A proline stood out in the target's binding site, set in a loop just after a glycine and just before a valine and a leucine. The target was a DUF3168 domain-containing protein from Bacillota, and the starting design was a helical minibinder of 69 residues.

Target sequence: MGAVTQAIYDRLASDSVLAAMLAVYRGRPAIFTAPPPGDAPYPMIVTIGNVTDDPDDTKNSRGREVRRDIGCYTKATGSMADLEAVAERVRQLFHRATLAVDGYRVWLCEASGPVLGETDQTVYGLVVTVRLRMQEV

Starting binder sequence: SPAQVRFARRLFENLAEQFPLSRRARRRAVRRLNRIVREFARLDLNEPEAMLVLSKASKRYRRFLRRQS

The two are predicted to dock like this:
């Protein structure tokens, strides 16, 4: 799990307001950094570490611009209002946040969204995207 | 319901904010969105089938936005 994914996970998992909105899986808020297990309960968050946004934008070999999606999901029988509240809390946690990423100095942390995520007859999703600009230290 | 329609519109507005659009392209995006929202006003967004329609519309709007940017 990369330093960015760990930082995102830690911030999500340490927020008691968000935890109160999520299901519990094995004694912890249902927040997953890999595909969730088949028995994982809703509402849940899935944020899988991604391959790159390339640092070319900075012209500095130590600079990075990274985008990470944070998926919020509920069952179709669940409350869209509750799902919306989860996504809004996630946006608030990351928009203009001070985010600690091991090995980096983070000087921009922004959140955008939500937008519609993976959605079918059984599961509804909303996605918040976090954009980071940071420098290797 | 009106609340559901406002929420659906906001999702599409948020999506458009992710694209670098010229002023003219942004006006085209808003016009397309207004058409999409009128179609949603006819749907009961509590129904699963309506959410599938919303999901497909979201994917089409994203493709449209990419072409405009």
């Amino acid at each position: 799990m990369g330093a960015v994914t760990q930082a995102i996970y830690d911030r999500l998992a340490s927020d008691s307001v968000l935890a109160a909105m999520l299901a519990v899986y094995r004694g912890r808020p249902a927040i997953f950094t890999a595909p969730p297990p088949g028995d994982a309960p809703y509402p849940m968050i899935v944020t899988i570490g991604n391959v790159t946004d390339d640092p070319d934008d900075t012209k500095n070999s130590r600079g990075r611009e990274v985008r990470r999606d944070i998926g919020c999901y509920t069952k179709a029988t669940g409350s869209m209002a509750d799902l919306e509240a989860v996504a809004e809390r996630v946006r608030q946690l990351f928009h203009r946040a001070t985010l600690a990423v091991d090995g980096y100095r983070v000087w921009l942390c922004e959140a955008s969204g939500p937008v519609l995520g993976e959605t079918d007859q059984t599961v509804y999703g909303l996605v918040v995207t976090v954009r980071l600009r940071m420098q290797e230290v | 319901s009106p609340a559901q329609v406002r929420f659906a519109r906001r999702l599409f507005e948020n999506l458009a904010e992710q694209f670098p659009l010229s002023r003219r392209a942004r006006r085209r995006a808003v016009r397309r969105l207004n058409r999409i929202v009128r179609e949603f006003a006819r749907l009961d967004l509590n129904e699963p089938e309506a959410m599938l329609v919303l999901s497909k519309a979201s994917k089409r709007y994203r493709r449209f936005l990419r072409r405009q940017s």

Structures and outcomes were computed, not measured, with each mutant's effect inferred from how favorable its modelled interface looked. Below, residues numbered above 69 are the target's, and the others are the binder's unless stated otherwise.

At the start, the binder's first helix lay along the Pro114 loop, with Phe7 reaching to Met80 and Glu84 in the target's helical region and to Leu126 on a strand. Its third helix met Leu116, the loop from Thr119 to Gln121, and the strand residue Tyr124.

The first mutant had valine in place of Leu11 and isoleucine in place of Glu47. Predicted affinity was far lower than for the starting design. Leu11 had nestled among Pro114, Val115, Leu116 and Leu126, but the binder now sat in a different pose, with Val11 against the target's Pro35 and Ile48. Ile47 met Glu118 through Asp120 and Val123. The shorter valine may have filled the original hydrophobic patch poorly, though either mutation could have caused the move.

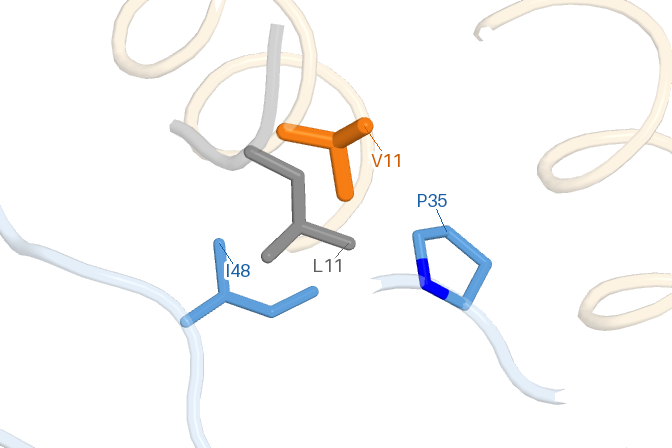
Valine in place of Leu11 near the target's Pro35 and Ile48, with the old binder laid onto the new pose (old side chain gray, new one orange, target residues blue). The close-ups each come from a single predicted structure, whose polar contacts are dashed; the text follows the consensus of the predictions, so the two can differ.

With lysine in place of Leu15 and glutamate in place of Gln18, both in the first helix, predicted binding was reduced. Lys15 still lay against Val115 and Glu18 grazed it, so charged groups now bordered a nonpolar side chain, probably an unfavorable match. Leu11 lost Pro114 and Leu126. Arg10 gained a salt bridge to Glu88, though it also neared the like-charged Arg91.

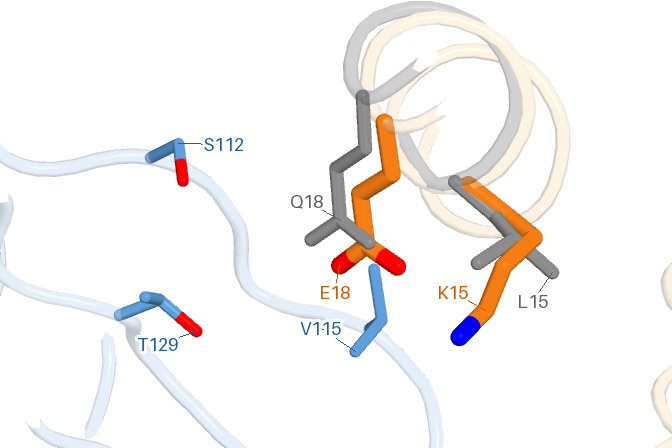
Lysine in place of Leu15 and glutamate in place of Gln18, with the target's Ser112, Val115 and Thr129.

Leucine in place of Pro48 came with glutamate in place of Leu54, and predicted affinity fell sharply. The original residues, both in the third helix, had only brushed Tyr124 and Leu116, respectively. The mutant could not be placed reliably on the target, leaving no new contacts to interpret. A charge beside the hydrophobic Leu116 was one possible cause.

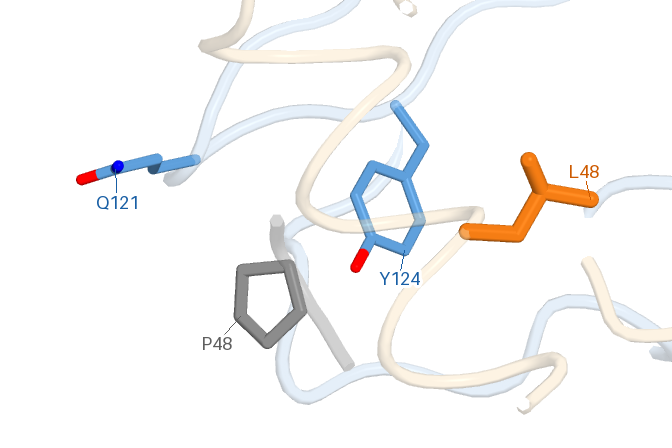
Leucine in place of Pro48, with the mutant laid onto the earlier design's pose beside the target's Gln121 and Tyr124.

Isoleucine in place of Leu54, together with asparagine in place of Ser58, improved predicted binding. Ile54 skimmed Leu116 as the leucine had, and Asn58 rested against it as the serine had. Farther off, Arg10 formed a salt bridge with Glu84. The nearly unchanged local contacts did little to explain the gain. Both mutations were carried forward in the new running best.

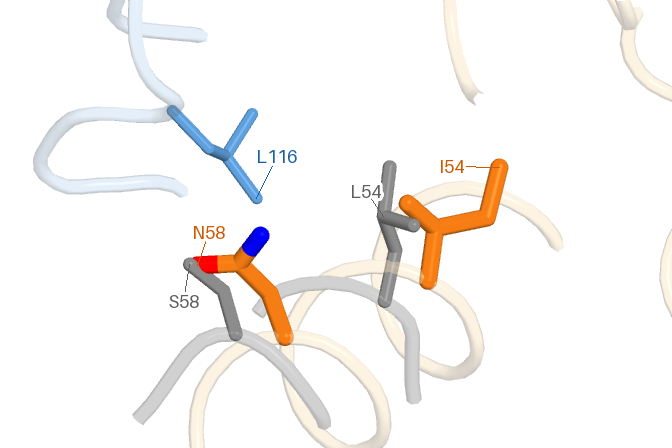
Asparagine in place of Ser58 and isoleucine in place of Leu54, beside the target's Leu116.

The next mutant carried histidine in place of Phe7 and leucine in place of Met51. Its predicted affinity was lower than that of the running best. His7 retained the phenylalanine's neighbors and added hydrogen bonds to Glu84 and Tyr124, while Leu51 kept Tyr124 but traded Thr119 for Ala76 and Met80. Burying a polar ring beside Met80 and Leu126 may have cost more than the bonds repaid, or the methionine's reach to Thr119 may have mattered.

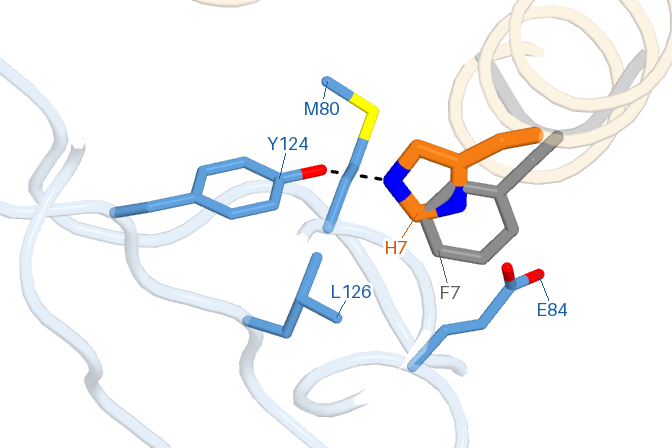
Histidine in place of Phe7, with the target's Met80, Glu84, Tyr124 and Leu126.

Putting leucine in place of Asn14 and methionine in place of Leu15 greatly reduced predicted binding. Asn14 had hydrogen-bonded to the backbone of Gly113 and Pro114, whereas Leu15 had only a slight contact with Val115. No dependable binding arrangement emerged for the mutant. A leucine side chain cannot form hydrogen bonds, which made position 14 the likelier cause, although it was not changed alone.

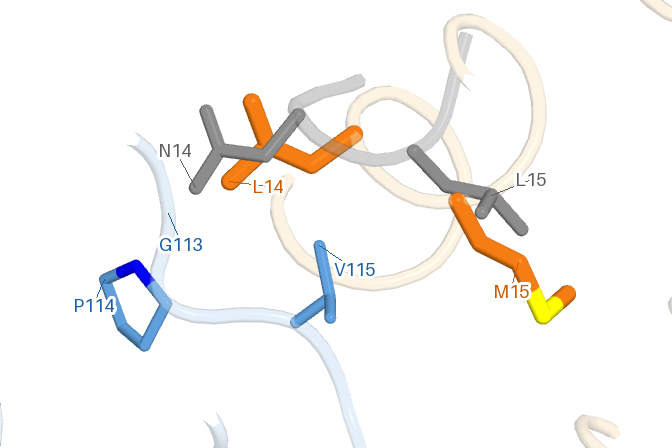
Leucine in place of Asn14 and methionine in place of Leu15, with the target's Gly113, Pro114 and Val115.

For glutamine in place of Glu47 and threonine in place of Ser55, predicted affinity was lower. Gln47 held no consistent contact, where the glutamate had grazed Tyr124. Ser55 had sat against Thr119, but Thr55 leaned on Leu116 instead. Its branched side chain perhaps fitted less well where the third helix approached Thr119.

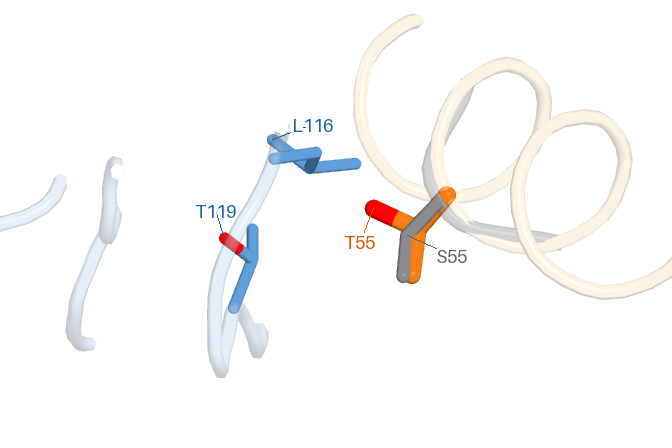
Threonine in place of Ser55, with the target's Leu116 and Thr119.

Histidine in place of Pro48 and alanine in place of Ser55 gave higher predicted affinity. The proline had scarcely reached Gln121 and Tyr124, and His48 hydrogen-bonded to both, as a ring able to donate and accept such bonds can. Ala55, small and well suited to a helix, kept the contact with Thr119. Elsewhere, Arg10 switched its salt bridge from Glu84 to Glu88, near Arg91, and Leu11 lost Leu126. The histidine's bonds offered the most evident explanation, though the alanine may have contributed. This mutant became the running best.

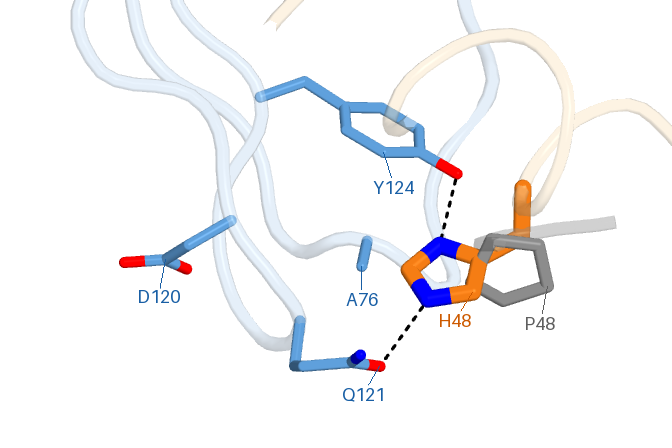
Histidine in place of Pro48, with the target's Ala76, Asp120, Gln121 and Tyr124.

When leucine in place of Phe7 was combined with arginine in place of Glu13, predicted binding was improved. Leu7 touched only Glu84, giving up Met80 and Leu126, and neither residue at position 13 made lasting contact. However, Leu11 now reached Pro114 and Leu126, and Glu47 hydrogen-bonded to the backbone of Met80. The smaller residue at position 7 may have let the helices settle differently, while Arg13 could have acted through overall charge or helix stability. Both mutations joined the running best.

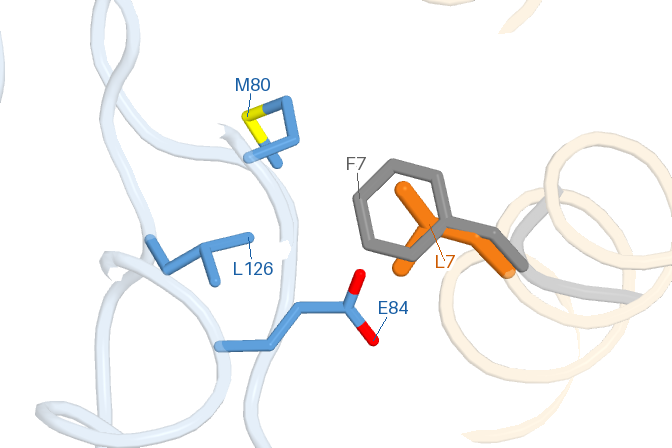
Leucine in place of Phe7, with the target's Met80, Glu84 and Leu126.

Tyrosine in place of Leu7, paired with asparagine in place of His48, left predicted affinity much lower. Tyr7 reached Met80 and hydrogen-bonded to Glu84, but Leu11 came away from Pro114, Leu116 and Leu126, suggesting that the bulky ring had displaced the first helix. The shorter Asn48 kept a hydrogen bond to Tyr124 and lost Gln121. Either disturbance could have accounted for the drop.

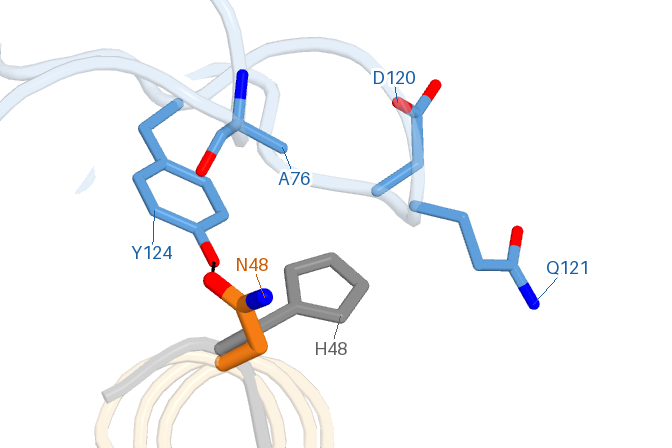
Asparagine in place of His48, with the target's Ala76, Asp120, Gln121 and Tyr124.

A mutant with glutamine in place of Asn14 and leucine in place of His48 showed greatly reduced predicted binding. Gln14, longer by a methylene group, still bonded to the Gly113 backbone but lost Pro114. Leu48 lay against Gln121 without the histidine's hydrogen bonds. Polar contacts were thus weakened on both helices, and a new contact between Leu7 and Met80 evidently did not compensate.

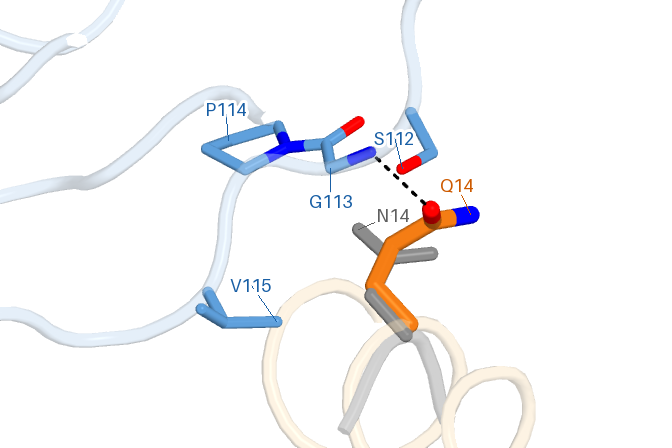
Glutamine in place of Asn14, with the target's Ser112, Gly113, Pro114 and Val115.

Alanine in place of His48 and arginine in place of Leu52 lowered predicted affinity. Ala48 could only graze Tyr124, and Arg52 found no stable partner where the leucine had rested on Asp120 and Gln121, despite the aspartate's opposite charge. Ala55 also lost Thr119, and Leu11 lost Pro114. The third helix appeared to have loosened its hold on the loop around Asp120.

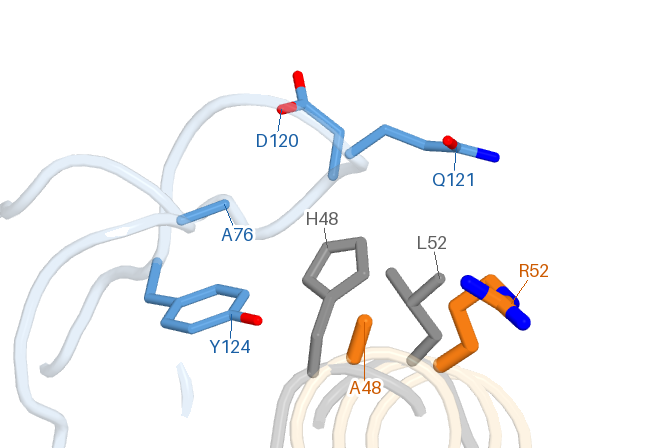
Alanine in place of His48 and arginine in place of Leu52, with the target's Ala76, Asp120, Gln121 and Tyr124.

With leucine in place of Gln18 and leucine in place of Ile54, predicted binding was severely reduced. Gln18 had lightly touched Val115 and Thr129, and Ile54 had skimmed Leu116, yet the mutant's position on the target became uncertain. Such marginal contacts did not explain so large a loss. Leu54 had been compatible with the starting pose, which cast some suspicion on Leu18.

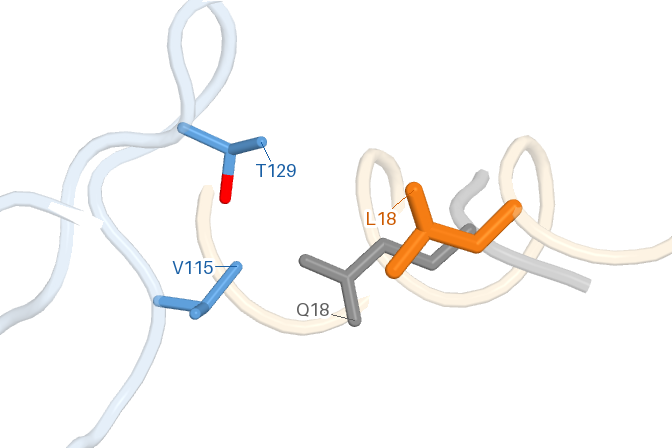
Leucine in place of Gln18, with the target's Val115 and Thr129.

Tryptophan in place of Arg10 accompanied glutamine in place of His48, and predicted affinity was lower. Trp10 lay against Glu84 and Pro114, removing the repulsion from Arg91 but also the salt bridge to Glu88. Gln48, though polar, made only glancing contact with Ala76, Thr77, Gln121 and Tyr124. Leu11 slipped from Pro114 and Leu126, and Asn14 lost its bond to Gly113, possibly because the large indole crowded the loop.

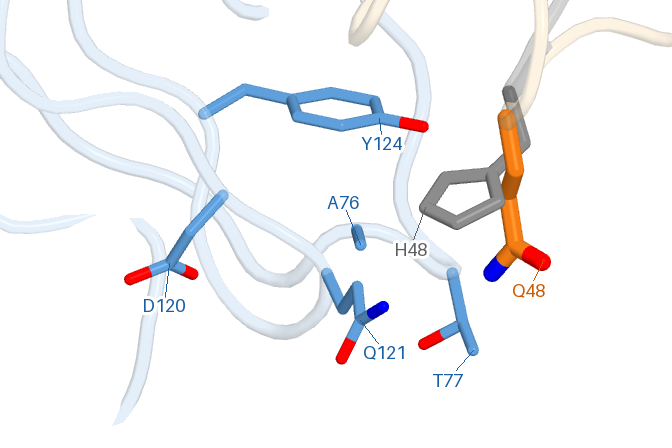
Glutamine in place of His48, with the target's Ala76, Thr77, Asp120, Gln121 and Tyr124.

Isoleucine in place of Asn14, along with threonine in place of Glu47, brought a steep fall in predicted affinity. Ile14 still covered Gly113 and Pro114 but could not hydrogen-bond to their backbone. The shorter Thr47 lost the bond to the Met80 backbone and merely brushed Tyr124, and Leu11 left Pro114. Nonpolar contact seemed a poor substitute for bonds to the target's main chain.

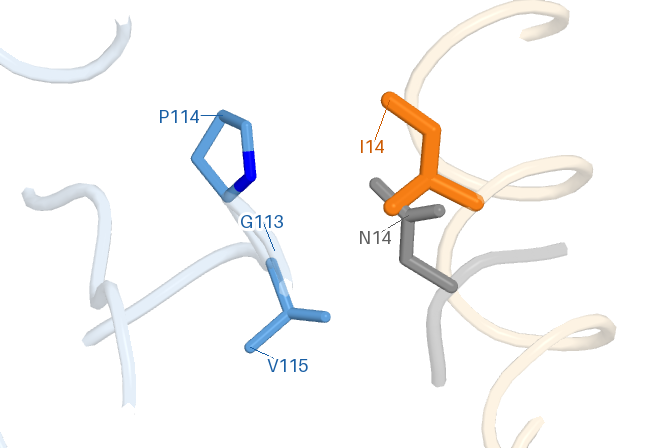
Isoleucine in place of Asn14, with the target's Gly113, Pro114 and Val115.

Phenylalanine in place of Glu47 and phenylalanine in place of His48 reduced predicted binding by a wide margin. Phe47 lay against Met80 and Tyr124, and Phe48 against Gln121, but neither ring could make the earlier hydrogen bonds. On the first helix, Leu11 lost Pro114 and Asn14 lost its bond to Gly113. This part of the target appeared to need polar partners more than aromatic bulk.

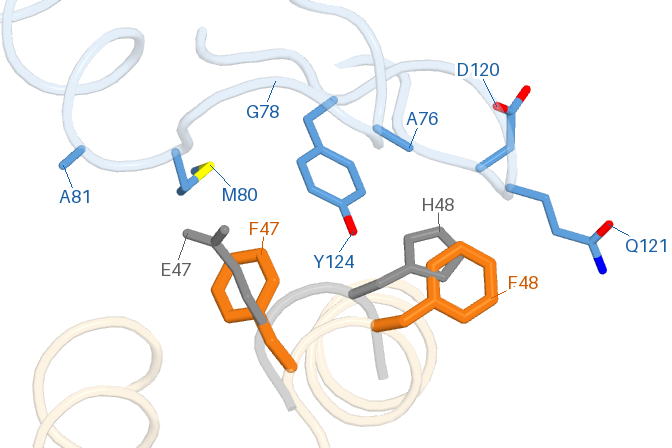
Phenylalanine in place of both Glu47 and His48, with the target's Ala76, Met80, Asp120, Gln121 and Tyr124.

The best design overall was the ninth mutant, which carried Leu7, Arg13, His48, Ile54, Ala55 and Asn58. Its predicted affinity was far higher than the starting design's, and its interface was modelled with confidence.

Final binder sequence: SPAQVRLARRLFRNLAEQFPLSRRARRRAVRRLNRIVREFARLDLNEHEAMLVIAKANKRYRRFLRRQS

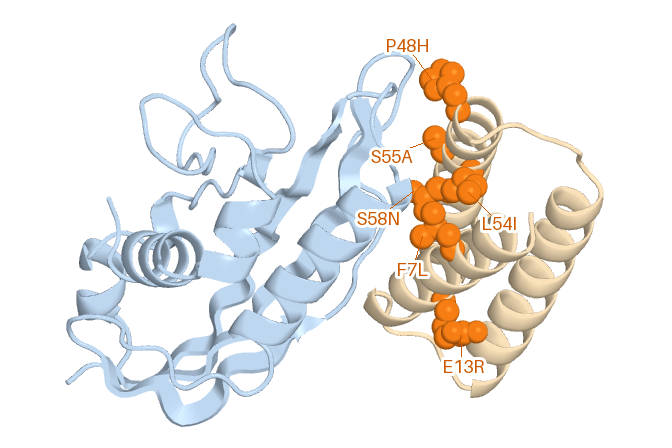
The whole final complex, with the target pale blue, the binder pale orange and the side chains that differ from the start as orange spheres.

Because mutations always came in pairs, the preferences at single positions remained inferences. On the first helix, the predictions favored leucine at position 11 to cover Pro114, Val115, Leu116 and Leu126, and asparagine at 14 to bond with the backbone of Gly113 and Pro114. Arginine at 10 paired with Glu88, and leucine at 7 featured in a better design than any ring tried there.

On the third helix, they favored hydrogen-bonding side chains at 47 and 48: glutamate for the Met80 backbone, and histidine for Gln121 and Tyr124 together. Met51 and Leu52 supplied nonpolar contact with the surrounding residues, a small alanine at 55 fitted against Thr119, and Ile54 and Asn58 bordered Leu116. The predictions argued against new charges beside Val115 or Leu116, polar or bulky rings at position 7, and above all any replacement of Asn14 or His48 that gave up their hydrogen bonds.